# Interface substitutions in an antibody Fv designed against MutT

Target, 8-oxo-dGTP pyrophosphatase MutT (NUDIX family) from the Rhizobium/Agrobacterium group: MEVLLITSRETGRWIIPKGWPIAKLAPHQVAEREAWEEAGVKGKAKKRPFGFYTYIKTRANGERVPSVVQVHLLKAREIDEKFPEEKQRSSRWLPPLEAAVLVREPELKSLLGKVEKTVMKPPKA

Starting Fv (heavy chain H:, light chain L:, each numbered sequentially): VH: QVQLVQSGAEVKKPGASVKVSCKAFGYDFLDLAIHWVRQAPGQGLEWVGWIRPLPGETNYAQKFQGRVTMTRDTSISTAYMELSRLRSDDTAVYYCARLYEDKIGLGIWGQGTMVTVSS VL: DIQMTQSPSSVSASVGDRVTIACRASESIYKLLNWYQQRPGKAPQLLIYAASNLLSGVPSRFSGSGSGTDFTLTINSLQPEDFATYYCQQSYDYPRTFGGGTKLEIK

Backbone model:
């Protein structure tokens, strides 16, 4: 069983696909959209959150604020070769415990450690 | 207040090199890449490349590969762009810029550094 | 490299007019297009990112639309401060590339 990581656009760090809330979309639908836009993955995200993690966001004014990410599991059904951010990010399929080594956020490492009985990458809201 | 402050104007002869600095204020310099964009007098904008302050990874437009070197000094929150073997068509204002938060557009720009290459 | 073609290269208009500026990419860039305003002697300023999202503090008379290869910037009810040069820029592929610019002049 493997999960997908992608590189962030600005730092090159390994992360899972993530995005902000979108009007008229439920959180799991945002996770589905971000999975395709950022990684070319199509599939169904579970409506119930898998978990949460916090990262530090730098705002335009320079403030560093904690931001909470709501995570949804998504079963990957198709992987497109051409998608919006294909040329901006690298991606890598990894066993969950290996993925946990690569990400920076402690809570995300913990979530990845719990995913082994579920298909594919954790989606997020 | 977030800002990028660049070094002053330079006048150089063909064949010389120039090194422009860009000092970051008001945010953690390690969080975001610094992009470099130039504008020849009366012309449009041209992307030169970027540097990620950590670990120092760079990405250059092919046109500048082999002539441009981007570096940074994380202890003073400063990025540098050095352009070698200058030609008269390198005369331009050179800007450093960074993204607006985690968005895809360049929302914070330095004031620009005029580099003039003349014999 | 992805070529970005702006049209028109210049526009003469009056205060209060509506102006539309077009930008076309040589291949699909999805919605990964930004718009900048540049006043003479100043650095560019980001107006719109990802085709249609206004930056905080940008007046609501500015709007962007499009996806794929064809994009527009619309300025409703021009104000004196809107007379500047406008650039589109794609963020889909490296190198990042800009349109040739559209100079908006007072009639």
């Amino acid at each position: 069983m493997e999960v997908l990581l992608i590189t962030s656009r600005e730092t090159g760090r390994w992360i899972i696909p993530k995005g902000w809330p979108i009007a008229k979309l439920a959180p799991h639908q945002v996770a589905e959209r971000e999975a395709w836009e950022e990684a070319g993955v199509k599939g169904k995200a579970k409506k119930r959150p898998f978990g949460f993690y916090t990262y530090i966001k730098t705002r335009a004014n320079g403030e560093r604020v904690p931001s909470v990410v709501q995570v949804h599991l998504l079963k990957a059904r198709e992987i497109d070769e051409k998608f919006p951010e294909e040329k901006q990010r690298s991606s890598r399929w990894l066993p969950p415990l290996e993925a946990a080594v690569l990400v920076r956020e402690p809570e995300l490492k913990s979530l990845l450690g719990k995913v082994e009985k579920t298909v594919m990458k954790p989606p997020k809201a | 207040q977030v800002q990028l402050v660049q070094s002053g104007a330079e006048v150089k002869k063909p064949g010389a090199s120039v090194k422009v600095s860009c000092k970051a204020f008001g945010y953690d310099f390690l969080d975001l890449a610094i992009h470099w964009v130039r504008q020849a007098p009366g012309q449009g904008l041209e992307w030169v490349g970027w540097i990620r302050p950590l670990p120092g990874e760079t990405n250059y437009a092919q046109k500048f590969q082999g002539r441009v070197t981007m570096t940074r000094d994380t202890s003073i929150s400063t990025a540098y762009m050095e352009l070698s073997r200058l030609r008269s068509d390198d005369t331009a204002v050179y800007y450093c810029a960074r993204l607006y938060e985690d968005k895809i557009g360049l929302g914070i720009w330095g004031q620009g550094t005029m580099v003039t290459v003349s014999s | 490299d992805i070529q970005m073609t702006q049209s028109p290269s210049s526009v003469s208009a009056s205060v209060g007019d509506r102006v539309t500026i077009a930008c076309r990419a040589s291949e699909s860039i999805y919605k990964l297009l930004n718009w900048y305003q540049q006043r003479p002697g100043k650095a560019p300023q980001l107006l719109i990112y990802a085709a249609s999202n206004l930056l905080s503090g940008v007046p609501s008379r500015f709007s962007g639309s499009g996806s794929g290869t064809d994009f527009t910037l619309t300025i409703n009810s021009l104000q004196p401060e809107d007379f500047a040069t406008y650039y589109c820029q794609q963020s889909y592929d490296y190198p990042r590339t800009f349109g040739g610019g559209t100079k908006l002049e007072i009639k």

All structures and effects on binding described here were computed, not measured.

## CDR-H2, CDR-L3 and neighbouring loops

With the starting design as the reference, the first mutant combined R to F at position H:52 with Y to I at position L:94. H:R52, in CDR-H2, hydrogen-bonded to the backbone of target R9 and E10, while L:Y94, in CDR-L3, only grazed target K87. The pair was predicted to be very harmful. No reliable complex was modelled; phenylalanine's inability to donate hydrogen bonds may have contributed.

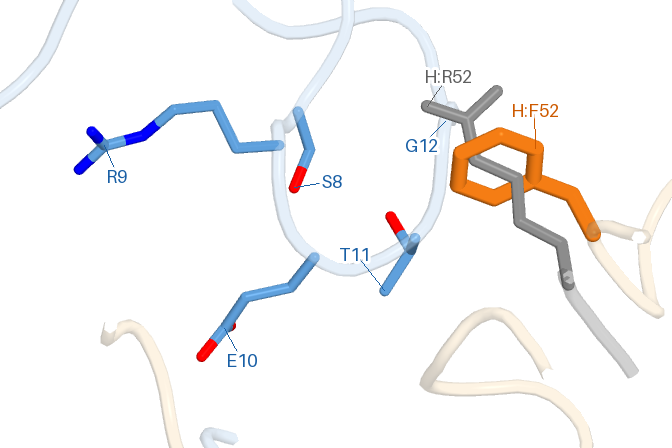
R to F at position H:52 beside target S8 to G12, with the old side chain gray, the new one orange and the target blue. Dashes in these pictures mark polar contacts in a single prediction; the text goes by what most predictions agree on, which may be fewer bonds.

Y to W at position L:92 enlarged a CDR-L3 ring that rested against target P84 and K87. This mutant came out far behind the reference in the prediction. Its placement on the target was uncertain, but the indole may have been too bulky for the site.

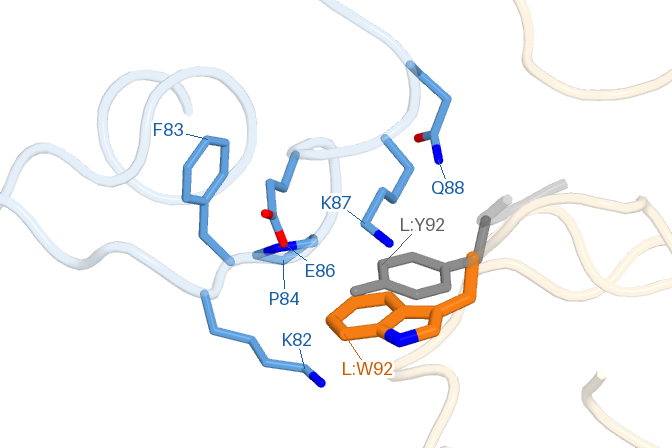
Y to W at position L:92, with target residues including P84 and K87.

L to D at position H:30 was paired with E to L at position H:101. The CDR-H1 leucine brushed target T11; the CDR-H3 glutamate formed a salt bridge with target K57 and a hydrogen bond to the A60 backbone. A large predicted loss followed. Without a dependable structure, it could not be traced to either substitution.

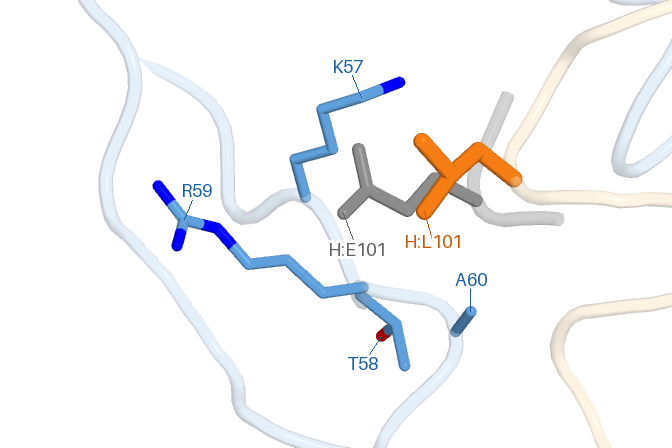
E to L at position H:101, beside target K57 to A60.

R to Q at position H:52 changed only the arginine that lay along target E10 and T11 and bonded to that loop's backbone. It was predicted to impair binding, and the new contacts could not be established. Glutamine can donate hydrogen bonds, so arginine's reach or charge probably mattered too.

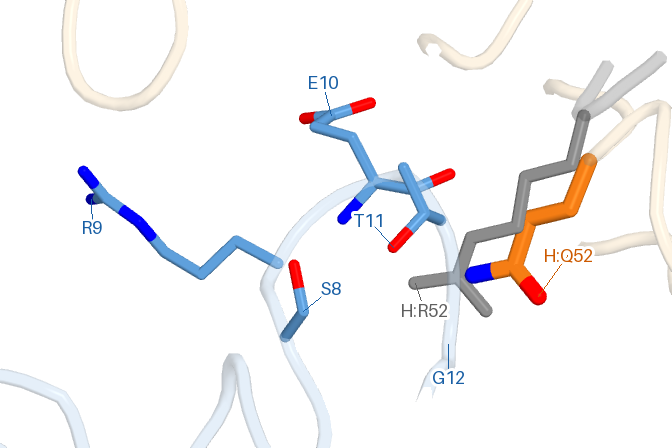
R to Q at position H:52, beside target S8 to G12.

## The heavy-chain loops around target E10 and A60

L to F at position H:32 altered a CDR-H1 residue in contact with target E10. The substitution was predicted to be helpful and entered the reference. Phenylalanine reached both E10 and T58 of the target, suggesting that its ring filled the space between them better. H:R52 also exchanged its backbone hydrogen bond to target E10 for one to S8.

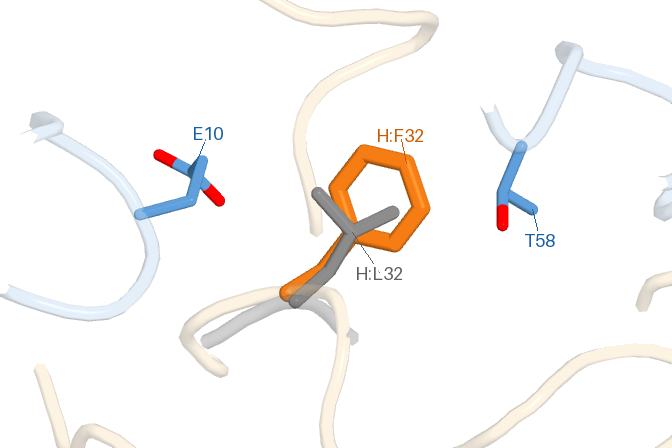
L to F at position H:32, with target E10 and T58.

The next mutant carried R to K at position H:52 and K to Q at position H:103. H:R52 bonded to the backbone of target S8 and R9, and H:K103, in CDR-H3, formed salt bridges with target E34 and E38. The pair came out behind in the prediction. H:K52 touched target E10 without the backbone bonds, and H:Q103 traded the salt bridges for a hydrogen bond to E38. Either loss could have been responsible.

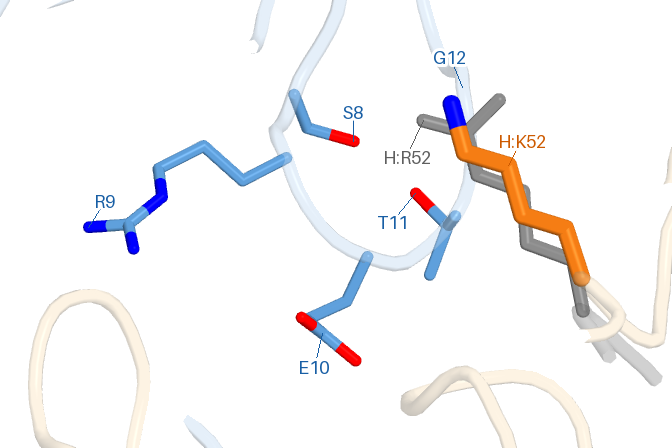
R to K at position H:52, beside target S8 to G12.

E to S at position H:101 shortened a side chain that now paired with target R59 and bonded to the A60 backbone. The change was predicted to be harmless, but brought no clear gain and was not kept. Serine made only marginal contact with target K57, implying that the glutamate's interactions were dispensable.

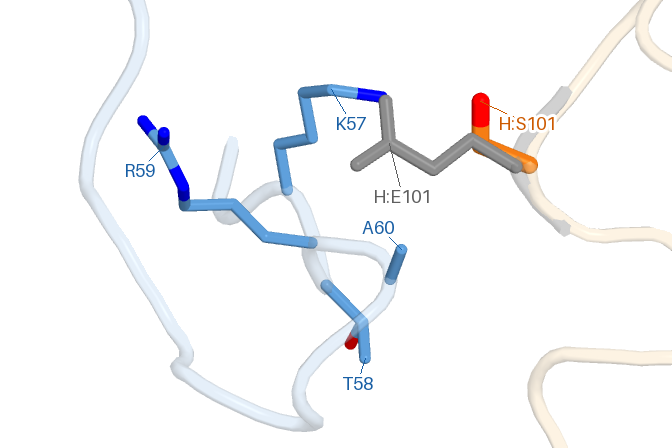
E to S at position H:101, beside target K57 to A60.

R to K at position H:52 was then combined with Y to L at position L:92. The arginine held the backbone of target S8 and R9, and the tyrosine lay against target P84 and K87. Binding was predicted to be severely impaired, and no trustworthy arrangement emerged. Disturbing two separate patches at once may explain the size of the effect.

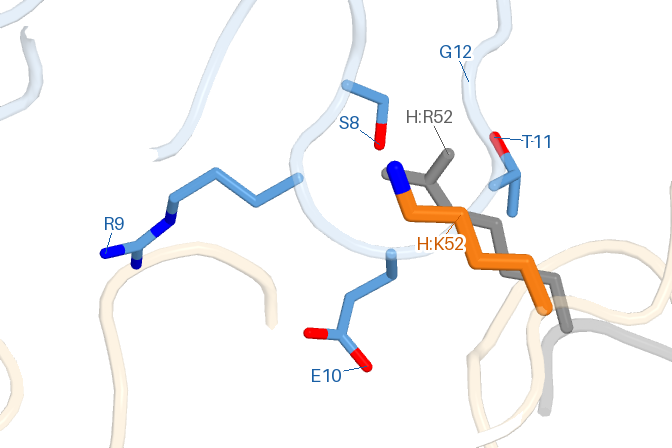
R to K at position H:52 in this double mutant, with target S8 to G12.

Within CDR-H3, Y to I at position H:100 accompanied K to D at position H:103. The tyrosine contacted target A60, and the lysine paired with target E34 and E38. The result was a predicted loss. H:I100 had no stable partner, H:D103 merely skimmed target R9 and W20, and the CDR-H1 salt bridges to target R64 disappeared. Aspartate probably suited the acidic helix poorly, although its effect was not isolated.

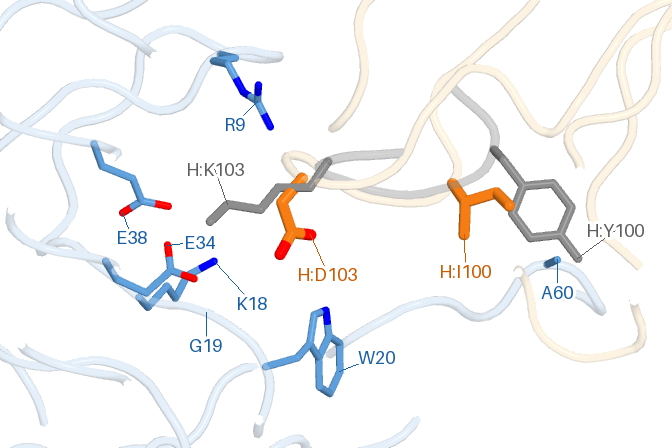
Y to I at position H:100 and K to D at position H:103, with target residues including R9, E34, E38 and A60.

R to S at position H:98 replaced an arginine at the base of CDR-H3 that scarcely reached target R59 and A60. The mutant fell far behind in the prediction and gave no reliable complex. Such slight contacts did not explain the result; the arginine may instead have supported the loop's shape.

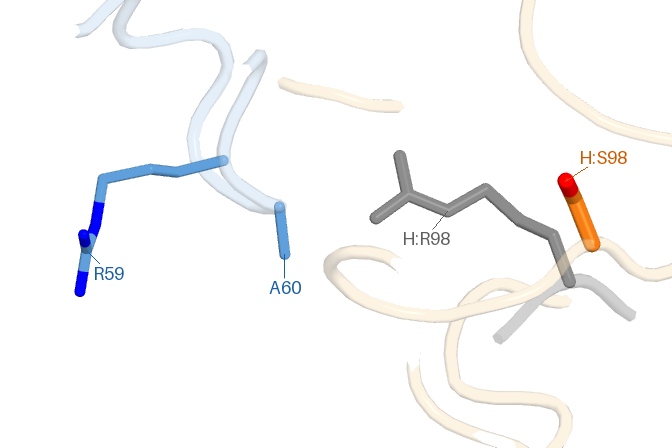
R to S at position H:98, near target R59 and A60.

L to N at position H:99 put an amide where a CDR-H3 leucine had pressed against target E10. It was predicted to improve binding and was carried forward. Asparagine kept the contact and added a hydrogen bond, probably a better match for glutamate, even though the similarly charged H:D102 now lay close to E10.

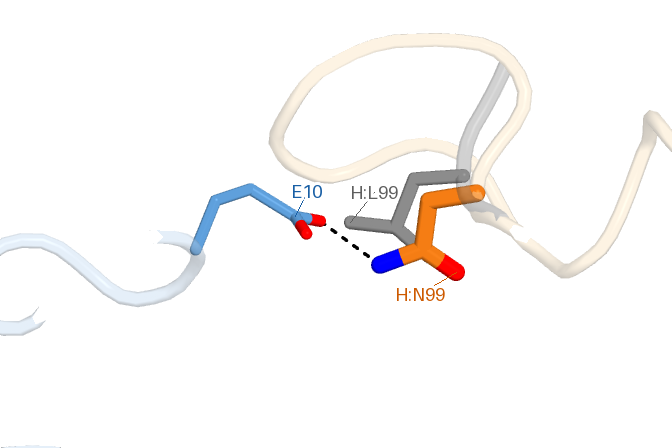
L to N at position H:99, with target E10.

## CDR-L3 at target K87 and Q88, with CDR-H1 and CDR-H2

G to K at position H:26 was tested with Y to A at position L:92. The glycine lightly touched target N61 and G62; the tyrosine contacted target P84 and K87 and now hydrogen-bonded to E86. Together the substitutions were predicted to be harmful. H:K26 remained peripheral, L:A92 made only a backbone hydrogen bond to target Q88, and CDR-H1 lost bonds to target T58 and R64. Either the missing ring or the altered CDR-H1 contacts could have been the cause.

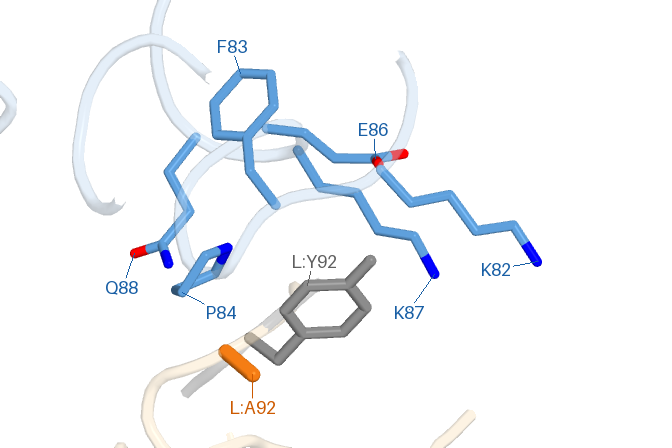
Y to A at position L:92, with target residues including P84, E86, K87 and Q88.

Another mutant joined F to S at position H:32 with S to L at position L:91. The phenylalanine spanned target E10 and T58, and the backbone of L:S91 bonded to target Q88. In the prediction, this mutant came out behind. H:S32 hydrogen-bonded to E10 but no longer reached T58, while L:L91 retained the backbone bond. Losing the ring was a plausible cause, but L:R96 also lost a hydrogen bond to Q88.

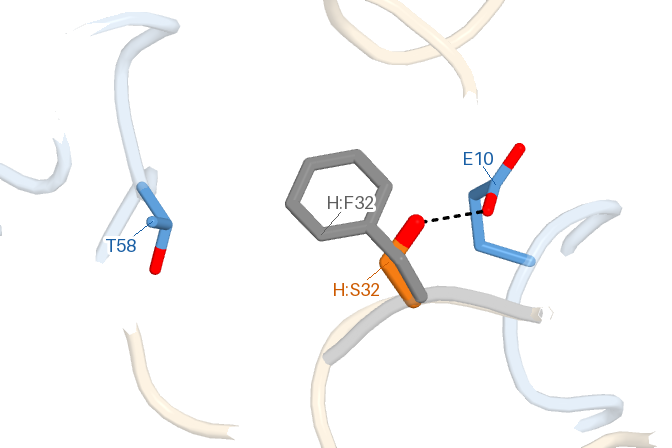
F to S at position H:32, with target E10 and T58.

P to N at position H:55 came with D to G at position L:93. The CDR-H2 proline had no persistent target contact, whereas the aspartate formed a salt bridge with target K87. The pair gave a predicted gain and became the reference. The new residues only brushed target T11 and K87, respectively. However, L:E27 now paired with K87, H:L54 met target R13, and H:A33 gained a backbone-to-backbone hydrogen bond with target E10. Greater loop flexibility may have let these neighbours settle, though neither substitution could be credited alone.

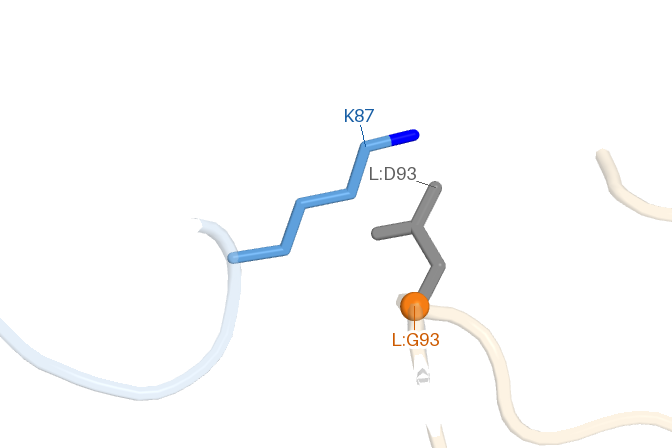
D to G at position L:93, with target K87.

S to N at position L:91 changed a residue that bonded to target Q88 through its backbone. The mutant came out level in the prediction and was not retained. The bond persisted, as expected for an interaction that did not use the side chain.

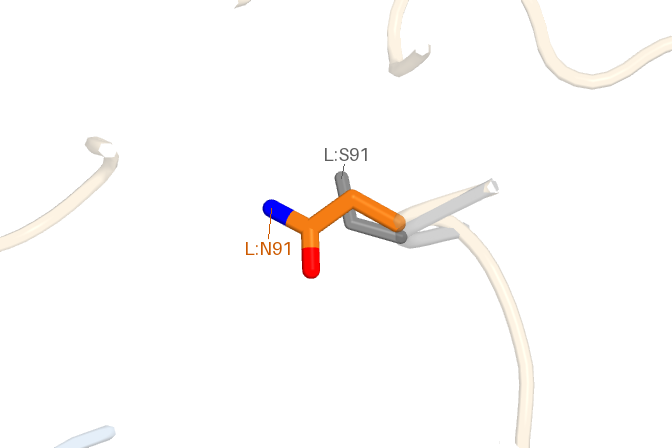
S to N at position L:91, with no target residue near enough to be drawn.

D to L at position H:31 replaced a CDR-H1 aspartate that hydrogen-bonded to target T58 and formed a salt bridge with R64. This was predicted to impair binding. Leucine made only glancing contacts with target E10, T11, R13 and T58, and the backbone-to-backbone bond between H:A33 and E10 was lost. A nonpolar side chain apparently could not stand in for the carboxylate at this polar site.

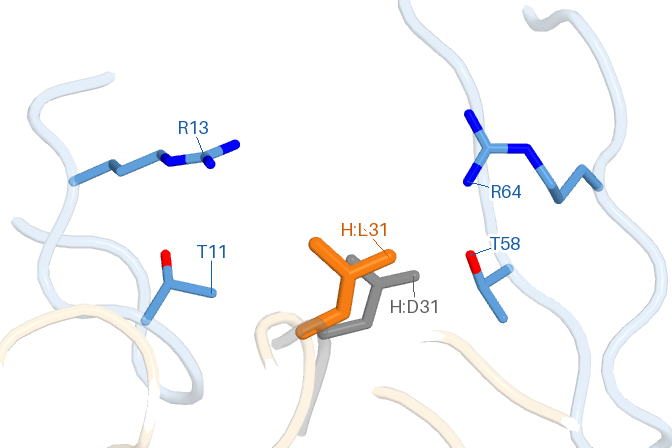
D to L at position H:31, with target T11, R13, T58 and R64.

## The whole interface

The best design carried L to F at position H:32, P to N at position H:55, L to N at position H:99 and D to G at position L:93. It came out far ahead of the starting design in the prediction, with a confidently modelled interface.

Final sequence: VH: QVQLVQSGAEVKKPGASVKVSCKAFGYDFLDFAIHWVRQAPGQGLEWVGWIRPLNGETNYAQKFQGRVTMTRDTSISTAYMELSRLRSDDTAVYYCARNYEDKIGLGIWGQGTMVTVSS VL: DIQMTQSPSSVSASVGDRVTIACRASESIYKLLNWYQQRPGKAPQLLIYAASNLLSGVPSRFSGSGSGTDFTLTINSLQPEDFATYYCQQSYGYPRTFGGGTKLEIK

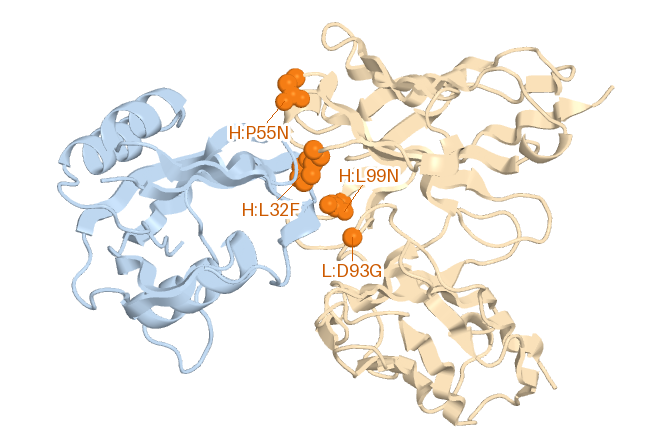
The final complex, with the target pale blue, the binder pale orange and side chains that differ from the start as orange spheres.

Around the target's R9 to T11 loop, the predictions favored arginine at H:52 to bond to the backbone, a small amide at H:99 to pair with E10, and an aromatic ring at H:32 to span E10 and T58. Elsewhere they favored aspartate at H:31 for target T58 and R64, and tyrosine at L:92 against target P84, E86 and K87. Arginine at H:98 was preferred despite little direct contact. Lysine at H:103, facing target E34 and E38, and the combination of H:N55 with L:G93 were supported only by double mutants.

Serine at H:101 and asparagine at L:91 were tolerated, and not every modelled salt bridge was needed. The predictions argued against replacing H:R52 or H:R98, enlarging L:Y92 to tryptophan, or making H:31 hydrophobic. Less directly, they also argued against removing the rings at H:32 and L:92 or the positive charge at H:103.